A nanobody on a PqqD family protein: worked questions on one interface

The surface in question belongs to a PqqD family protein from Rhodobacterales. It is a mostly greasy patch where the edge of a β-strand meets two helices, with a few acidic and polar residues around it. The target chain, numbered sequentially as shown, reads: MKEDIMRYERSANMMVAEMDGDLVMMDIDQGSYFAINPVGGHLWQQLETPQTLAGLVESVTKAFATDDASQVKTDVEGFLADMAHNNLIREIRA

The binder is a nanobody, also numbered sequentially rather than by an antibody scheme. The first template reads: QVQLQESGGGLVQAGGSLRLSCAASGTISSLSTMGWYRQAPGKEREFVATIAYGGTANYADSVKGRFTISRDNAKNTVYLQMNSLKPEDTAVYYCAVTRALRPINGGDYAYWGQGTQVTVSS

Backbone model:
């Protein structure tokens, strides 16, 4: 069985500023603003290069010491869906 | 939507202890961060402590070693145990929840509670 490996990559040009211990990101092209917490910031940083879902889940689990990888996977899927809905990332195959 | 309700504030003498609680309603993602901020009269709101879903905590230097943040994910509740309280700790303490990603619509940057007063007498 042959499967394409789905990856996610940034698709927006964002400016980042710090506010009250969180990050604020602005989509320069659309003028949209987003609040991003430290976990979201970590995920955005990982997406400097294309990443698989599994890679992102592993990265969050290690960085934030969570024991519930299944719940983290579900929540990362939601985060990626939110990012894609806002045109911040896109899916690619490699 | 998340609604936050703080409790546990009050008046205490210097050297005393208080425990703040903040209950959140609604769905809290494992990617969320919960925390406490405070604002004294005439001062800007300042960071106190945050805790990630998995328990990783961060503290402002001014409270390290005296305050302990914890969370109960089954109850969507965060706690702040405040020991060795000083008059400088007098402030309104606000609970906050920040999501991994949230579009900002006119100040929807984070969900905030209404605040609870902590007063430390000398």
């Amino acid at each position: 069985m042959k499967e394409d490996i789905m990856r996610y990559e940034r698709s927006a040009n964002m400016m980042v500023a710090e506010m009250d211990g969180d990050l604020v990101m602005m989509d320069i092209d659309q003028g949209s603003y987003f609040a991003i917490n430290p976990v979201g910031g970590h995920l955005w940083q990982q997406l400097e290069t294309p990443q698989t879902l599994a890679g992102l889940v592993e990265s969050v689990t290690k960085a934030f010491a969570t024991d519930d990888a299944s719940q983290v996977k579900t929540d990362v899927e939601g985060f990626l869906a939110d990012m894609a809905h806002n045109n911040l990332i896109r899916e690619i195959r490699a | 939507q998340v609604q936050l309700q703080e409790s546990g504030g009050g008046l205490v003498q210097a050297g005393g202890s208080l425990r703040l609680s903040c209950a959140a309603s609604g769905t809290i993602s494992s990617l969320s961060t919960m925390g406490w901020y405070r604002q004294a009269p005439g001062k800007e709101r300042e960071f106190v402590a945050t805790i990630a879903y998995g328990g990783t905590a961060n503290y402002a230097d001014s409270v390290k070693g005296r305050f302990t943040i914890s969370r109960d994910n089954a109850k969507n509740t965060v706690y702040l145990q405040m020991n060795s309280l000083k008059p400088e700790d007098t402030a309104v303490y606000y609970c906050a929840v920040t999501r991994a990603l949230r579009p900002i619509n006119g100040g929807d940057y984070a969900y905030w509670g209404q605040g609870t007063q902590v007063t430390v007498s000398s």

On the target, Phe34, Ala35, Phe79, Met83 and Leu88 form the greasy floor, Asn37 offers polar groups, and Asp22 and Asp75 bring negative charge. The binder's third loop (CDR3) does most of the covering. Its Leu101 sits on the greasy floor, while its Arg102 and Ile104 pair backbone to backbone with target Ala35 and Tyr33. In the first loop (CDR1), Leu31 packs against Val39 and Phe79, and Ser30 hydrogen-bonds to Asp75. Structures and changes in binding alike are computed here, not measured.

Is it true that threonine 98 to aspartate, at the start of CDR3, would leave binding to the target unaffected? No, binding is predicted to rise, and Asp98 joins the template. Thr98 reaches target Asn37 only through its backbone; Asp98 hydrogen-bonds to it with its side chain and also packs on it. A likely reason is that a short, charged side chain suits a polar partner such as Asn37.

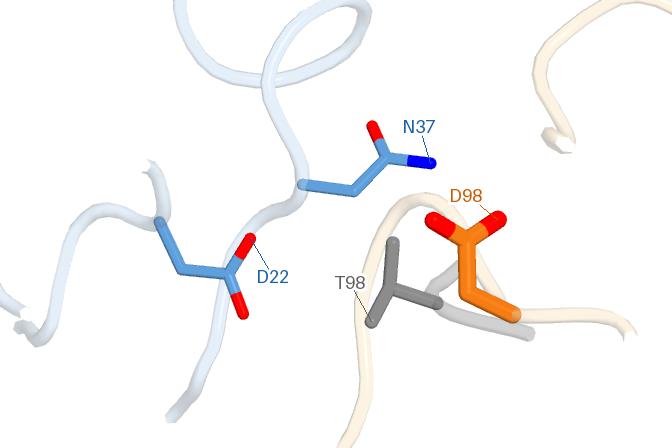
Close-up of threonine 98 to aspartate, with the old side chain in gray, the new one in orange, and target residues Asp22 and Asn37 in blue. The close-ups each come from a single predicted structure, whose polar contacts are dashed; the discussion ignores those that don't recur across predictions.

I only have budget for mutants that improve binding. Does the pair alanine 100 to leucine and leucine 101 to valine, in mid-CDR3, qualify? It doesn't; predicted binding goes down sharply, and the template stays. In the template, Ala100 pairs with the backbone of Asn37 and packs on Phe79, while Leu101 fills the greasy floor from Phe34 to Leu88. The model finds no trustworthy placement for the mutant, so its contacts can't be read. Perhaps the larger residue crowds its spot while the smaller one underfills its own, but the pair doesn't separate the two.

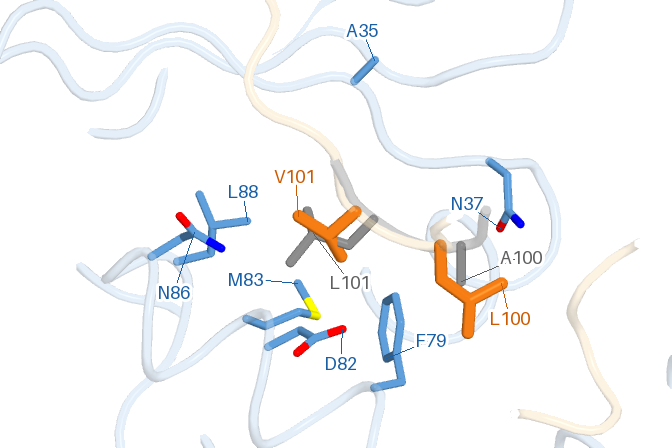
Close-up of alanine 100 to leucine and leucine 101 to valine, with target residues Ala35, Asn37, Phe79, Asp82, Met83, Asn86 and Leu88.

How would aspartate 98 to glutamate change the interaction with the target? It likely wouldn't change it; predicted binding is about level, and Asp98 stays. Glu98 keeps the negative charge but touches Asn37 through its backbone instead of its side chain, and it lies near the like-charged Asp22. Elsewhere, binder Arg102 gains a salt bridge with Asp22, while binder Tyr53 loses its hydrogen bond to Asp68. These gains and losses may roughly cancel.

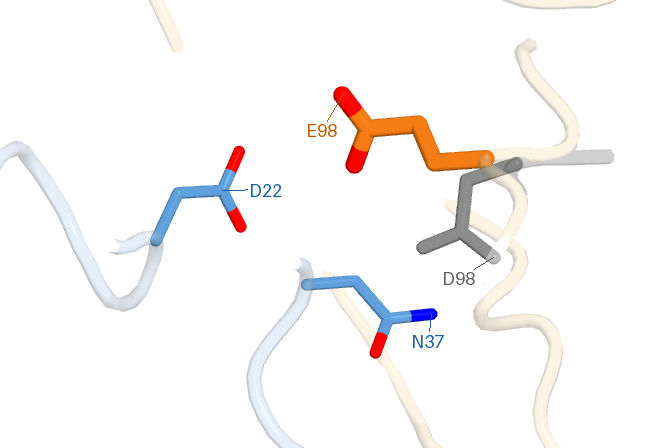
Close-up of aspartate 98 to glutamate, with target residues Asp22 and Asn37.

Relative to the template, would tyrosine 53 to asparagine in the second loop (CDR2), alanine 100 to histidine and proline 103 to isoleucine, together, be expected to raise or lower binding? Lower it, most likely; the mutant is predicted to be worse and is set aside. Asn53 gives up Tyr53's hydrogen bond to Asp68. His100 keeps Ala100's contacts and adds a hydrogen bond to Asp82, and Ile103 adds packing on Asn86. Those local gains don't explain the loss. Elsewhere, though, Asp98 loses its side-chain bond to Asn37 and Leu101 its packing on Phe79, which may outweigh them.

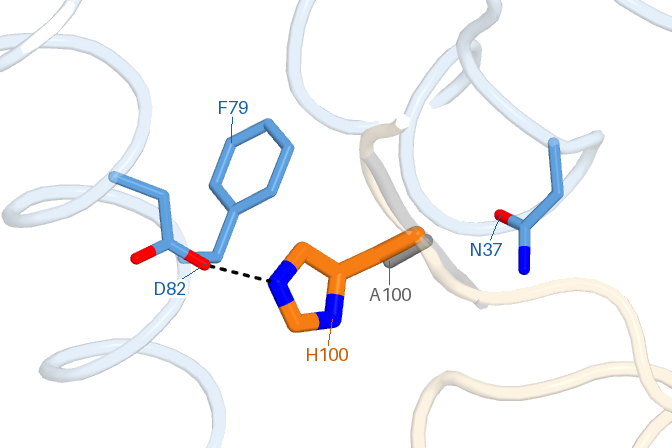
Close-up of alanine 100 to histidine, with target residues Asn37, Phe79 and Asp82.

Could you kindly advise me whether serine 29 to leucine in CDR1, with aspartate 98 to threonine, weakens or strengthens the grip of this binder on the target? It weakens it, by a large predicted margin, and the template is kept. The second mutation merely restores the original Thr98, giving up the side-chain bond to Asn37. Since the first template carried Thr98 and still had a readable pose, Leu29 probably adds harm of its own. Ser29 only grazes Asp75, and a greasy side chain has little to offer an acid. With no reliable pose for the mutant, that stays an inference.

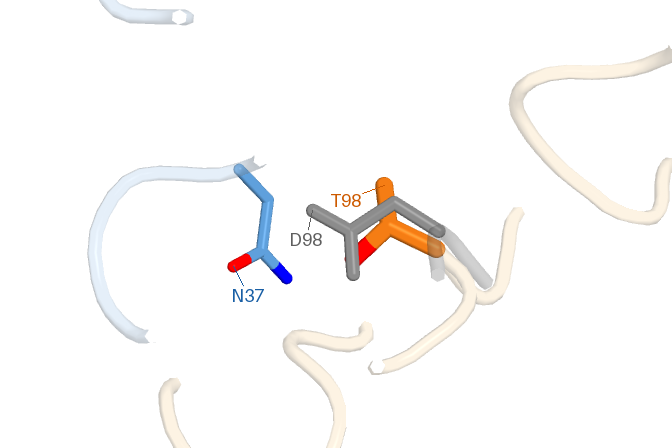
Close-up of aspartate 98 to threonine, laid onto the earlier design's pose, with target residue Asn37.

Is it true that leucine 31 to isoleucine, glycine 54 to arginine and isoleucine 104 to tyrosine would together leave binding unaffected? No, binding is predicted to drop steeply, and none of the three is kept. Leu31 packs on Val39, Asp75, Val76 and Phe79; Gly54, in CDR2, lightly brushes Phe64, Ala65 and Thr66; Ile104 packs on Tyr33, Phe34 and Ala35. The mutant's own pose can't be trusted. One possibility is that bulky Arg54 doesn't fit where glycine sat, but the trio doesn't assign blame.

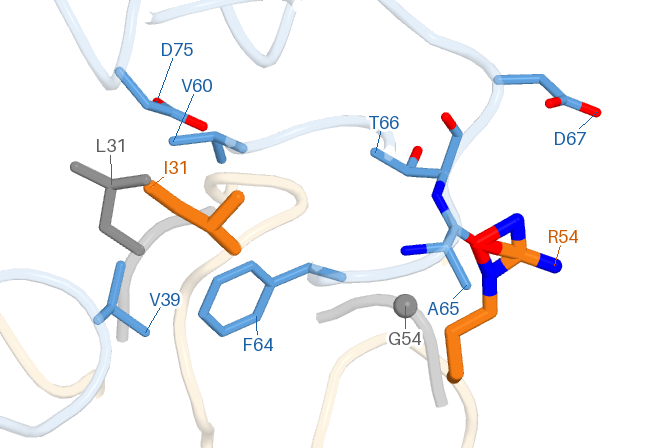
Close-up of leucine 31 to isoleucine and glycine 54 to arginine, with target residues Val39, Val60, Phe64, Ala65, Thr66, Asp67 and Asp75.

I only have budget for mutants that improve binding. Does serine 30 to threonine, with isoleucine 104 to tyrosine, qualify? It qualifies; predicted binding goes up, and both mutations enter the template. Thr30 keeps both of Ser30's hydrogen bonds to Asp75 and also packs on Gln71, plausibly through its extra methyl group. Tyr104 keeps the backbone pairing with Tyr33 but no longer packs on Ala35. The pair alone can't say which mutation helps, though it does suggest that Tyr104 wasn't the sole cause of the previous collapse.

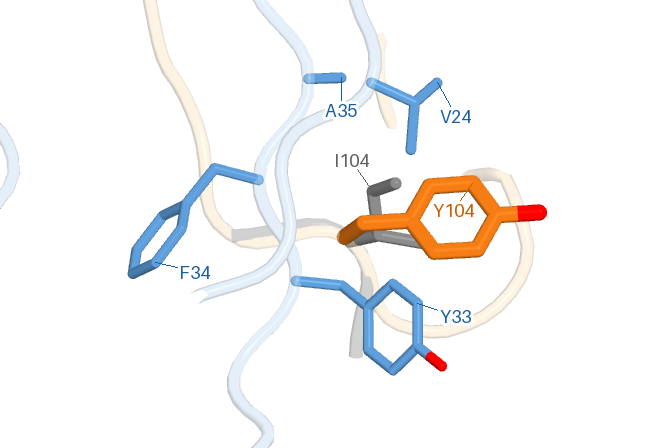
Close-up of isoleucine 104 to tyrosine, with target residues Val24, Tyr33, Phe34 and Ala35.

How would aspartate 98 to tryptophan, with proline 103 to isoleucine, change the interaction with the target? It would weaken it, and the predicted loss is large, so the template stands. Trp98 holds Asn37 only through its backbone, losing the side-chain hydrogen bond. Ile103 actually gains packing on Phe34 and Asn86. The likelier culprit is therefore the large aromatic ring, which can't replace a charged group beside Asn37, though the two mutations aren't separated.

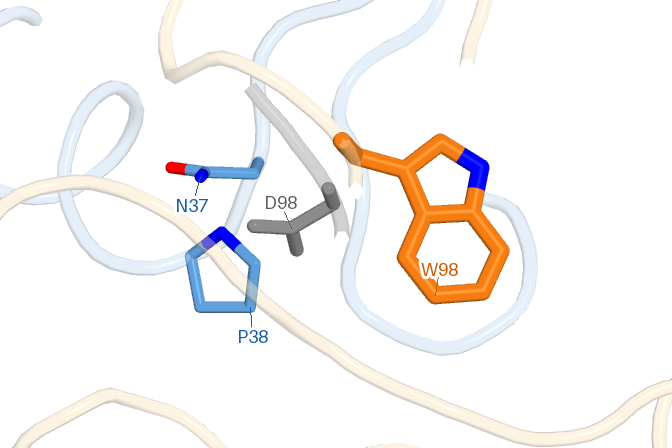
Close-up of aspartate 98 to tryptophan, with target residues Asn37 and Pro38.

Relative to the template, would tyrosine 104 to isoleucine be expected to raise or lower binding? Neither; predicted binding is about the same, and Tyr104 stays for now. Ile104 keeps the backbone pairing with Tyr33 and regains packing on Ala35. Both side chains seem to serve on this greasy strand. Because the mutation simply undoes half of the earlier pair, it also suggests that Thr30 carried most of that gain.

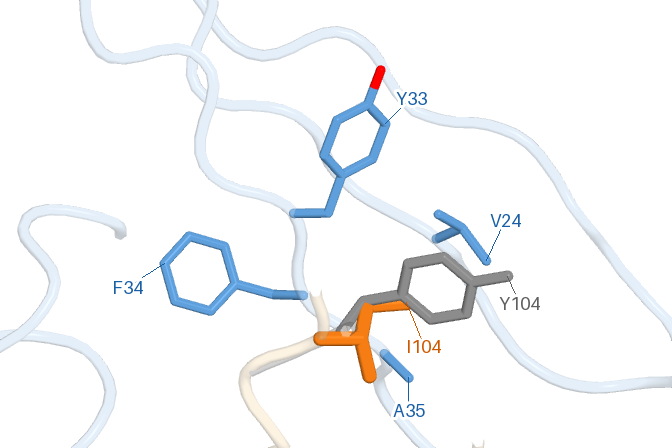
Close-up of tyrosine 104 to isoleucine, with target residues Val24, Tyr33, Phe34 and Ala35.

Could you kindly advise me whether serine 29 to tyrosine, with tyrosine 109 to lysine near the end of CDR3, weakens or strengthens the grip on the target? It weakens it, by prediction, and neither is adopted. Tyr29 gains packing on Asp75. Lys109 forms a salt bridge with Asp22, but loses Tyr109's hydrogen bond to that residue and its packing on Asp22 and Ala35. A plausible reading is that the new charge pair doesn't repay the lost aromatic surface, though Tyr29 may share the blame.

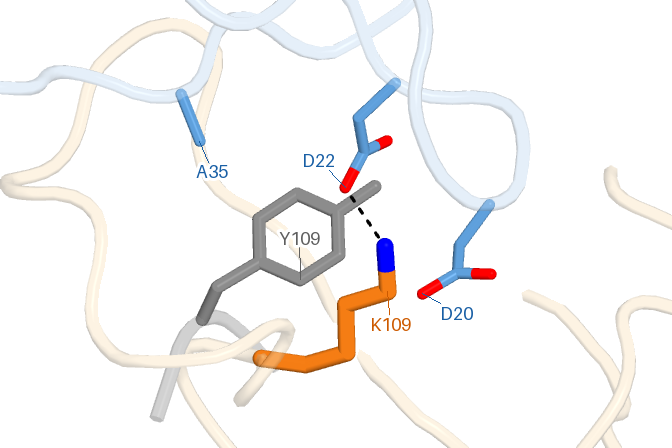
Close-up of tyrosine 109 to lysine, with target residues Asp20, Asp22 and Ala35.

Is it true that arginine 99 to glutamine, alanine 100 to leucine and tyrosine 104 to methionine would together leave binding unaffected? No, binding is predicted to fall far, and the template is unchanged. Arg99 and Ala100 both hold Asn37 through their backbones, Ala100 also packs on Phe79, and Tyr104 packs on Tyr33 and Phe34. The mutant has no dependable pose to compare. Leu100 now appears in two steep losses, which fits a spot with little room, but in neither does it stand alone.

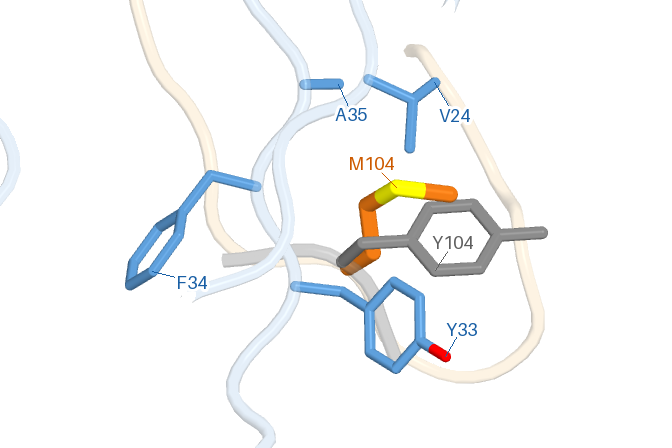
Close-up of tyrosine 104 to methionine, with target residues Val24, Tyr33, Phe34 and Ala35.

I only have budget for mutants that improve binding. Does tyrosine 53 to lysine, with arginine 99 to tyrosine, qualify? It doesn't; predicted binding is flat, and the template stays. Lys53 loses the packing on Thr66 and the hydrogen bond to Asp68, keeping no lasting contact. Tyr99 only grazes Asn37, where Arg99 had a backbone hydrogen bond. In partial return, binder Gly54 pairs with the backbone of Phe64. Perhaps neither original side chain contributes much, though opposing effects could also cancel.

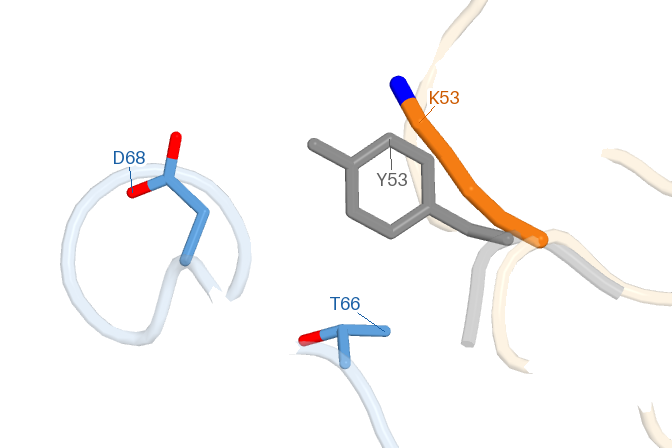
Close-up of tyrosine 53 to lysine, with target residues Thr66 and Asp68.

How would asparagine 58 to tyrosine in CDR2, proline 103 to arginine and tyrosine 104 to isoleucine, together, change the interaction with the target? They would strengthen it, by prediction, and all three enter the template. Tyr58 packs on Pro38, where Asn58 had no steady contact. Arg103 hydrogen-bonds to Ser32 and packs on Phe34, which Pro103 only skimmed. Nearby, binder Asn105 gains a hydrogen bond to the backbone of Gly31. Since Ile104 was neutral alone, the gain probably comes from Tyr58, Arg103 or both.

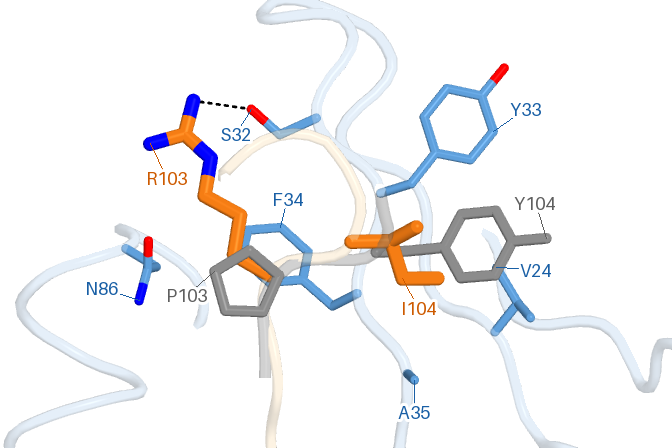
Close-up of tyrosine 104 to isoleucine and proline 103 to arginine, with target residues Val24, Ser32, Tyr33, Phe34, Ala35 and Asn86.

Relative to the template, would leucine 101 to proline, with isoleucine 104 to proline, be expected to raise or lower binding? Lower it, most likely, and by a wide predicted margin; the template is kept. Leu101 covers Phe34, Ile36, Phe79, Met83 and Leu88, and Ile104 pairs backbone to backbone with Tyr33. No convincing pose emerges for the mutant. Proline has no backbone N–H to give and stiffens the chain, so it probably suits this paired loop badly.

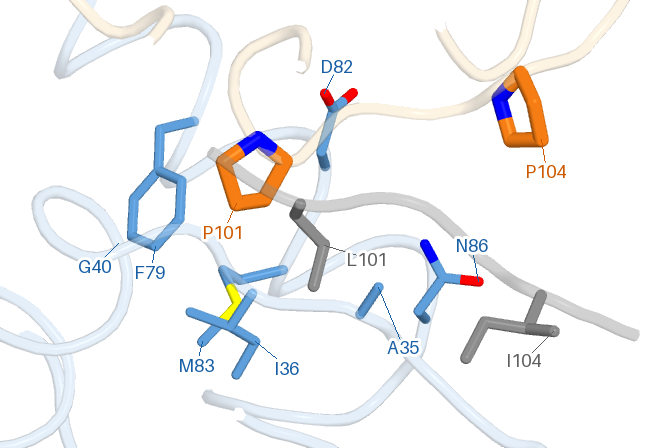
Close-up of leucine 101 to proline and isoleucine 104 to proline, laid onto the earlier design's pose, with target residues Ala35, Ile36, Gly40, Phe79, Asp82, Met83 and Asn86.

Could you kindly advise me whether threonine 30 to asparagine, arginine 99 to serine and asparagine 105 to glutamine, together, weaken or strengthen the grip on the target? They weaken it, with a large predicted loss, and none is carried forward. Asn30 keeps the bonds to Asp75 but packs on Val72 instead of Gln71, and Ser99 keeps the backbone bond to Asn37. Gln105 merely grazes Gly31, Ser32 and Tyr33, where Asn105's side chain had hydrogen-bonded to the backbone of Gly31 and Tyr33. That is the clearest loss, so the longer side chain may be the main fault, but the trio leaves this open.

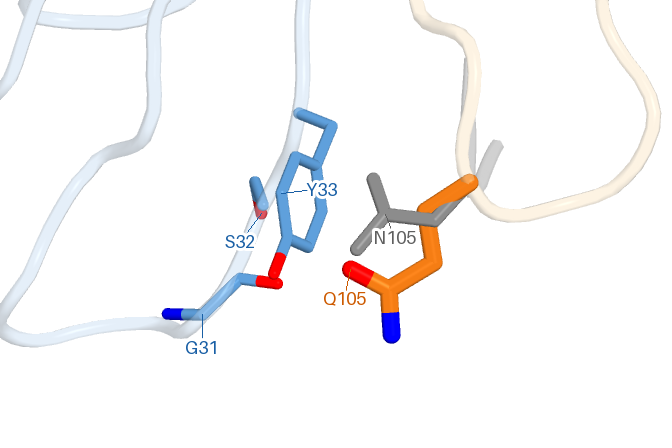
Close-up of asparagine 105 to glutamine, with target residues Gly31, Ser32 and Tyr33.

Is it true that threonine 33 to asparagine, in CDR1, would leave binding unaffected? No, binding is predicted to drop sharply, and Thr33 stays. Both side chains only skim Asn37, Pro38 and Val39, and binder Arg102 even gains a salt bridge with Asp22. The contacts don't explain the loss.

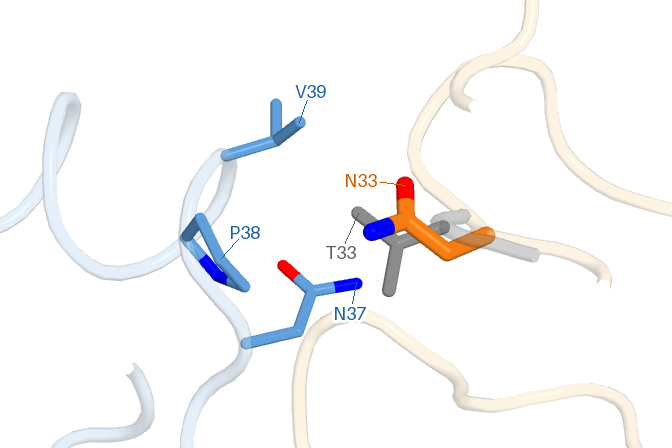
Close-up of threonine 33 to asparagine, with target residues Asn37, Pro38 and Val39.

The best design is therefore the template that gained Tyr58, Arg103 and Ile104. It differs from the first by Thr30, Tyr58, Asp98 and Arg103, and its predicted binding is far better than the first template's. Its sequence reads: QVQLQESGGGLVQAGGSLRLSCAASGTISTLSTMGWYRQAPGKEREFVATIAYGGTAYYADSVKGRFTISRDNAKNTVYLQMNSLKPEDTAVYYCAVDRALRRINGGDYAYWGQGTQVTVSS

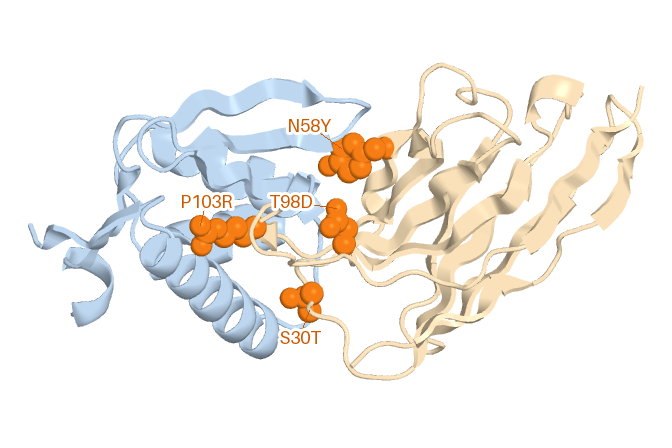
The whole final complex, with the target in pale blue, the binder in pale orange, and the side chains that differ from the start as orange spheres.

What, then, does this target want from a binder? The predictions favor a greasy CDR3 center: Leu101 over Phe34, Phe79 and Met83, with small Ala100 beside it. Every mutant that changed either residue lost, though always in company. Position 104 accepts isoleucine or tyrosine over Tyr33 and Phe34, while proline and methionine appear only in losing combinations.

Around that center, the predictions favor polar side chains matched to their partners. A short acid at 98 suits Asn37 better than threonine, and glutamate does about as well. Threonine at 30 suits Asp75 and Gln71. Asn105 suits the strand backbone at Gly31 and Tyr33, and Arg103 probably helps at Ser32. Tyr58 may add cover on Pro38, and Tyr109 looks worth keeping beside Asp22 and Ala35.

What the predictions advise against is proline in the paired part of CDR3, asparagine at 33 and, less certainly, bulk at 98 or 100 and any replacement of Ser29. Positions 53 and 99 look more forgiving, since changing both to lysine and tyrosine cost nothing overall, but other substitutions there appear in losing mutants.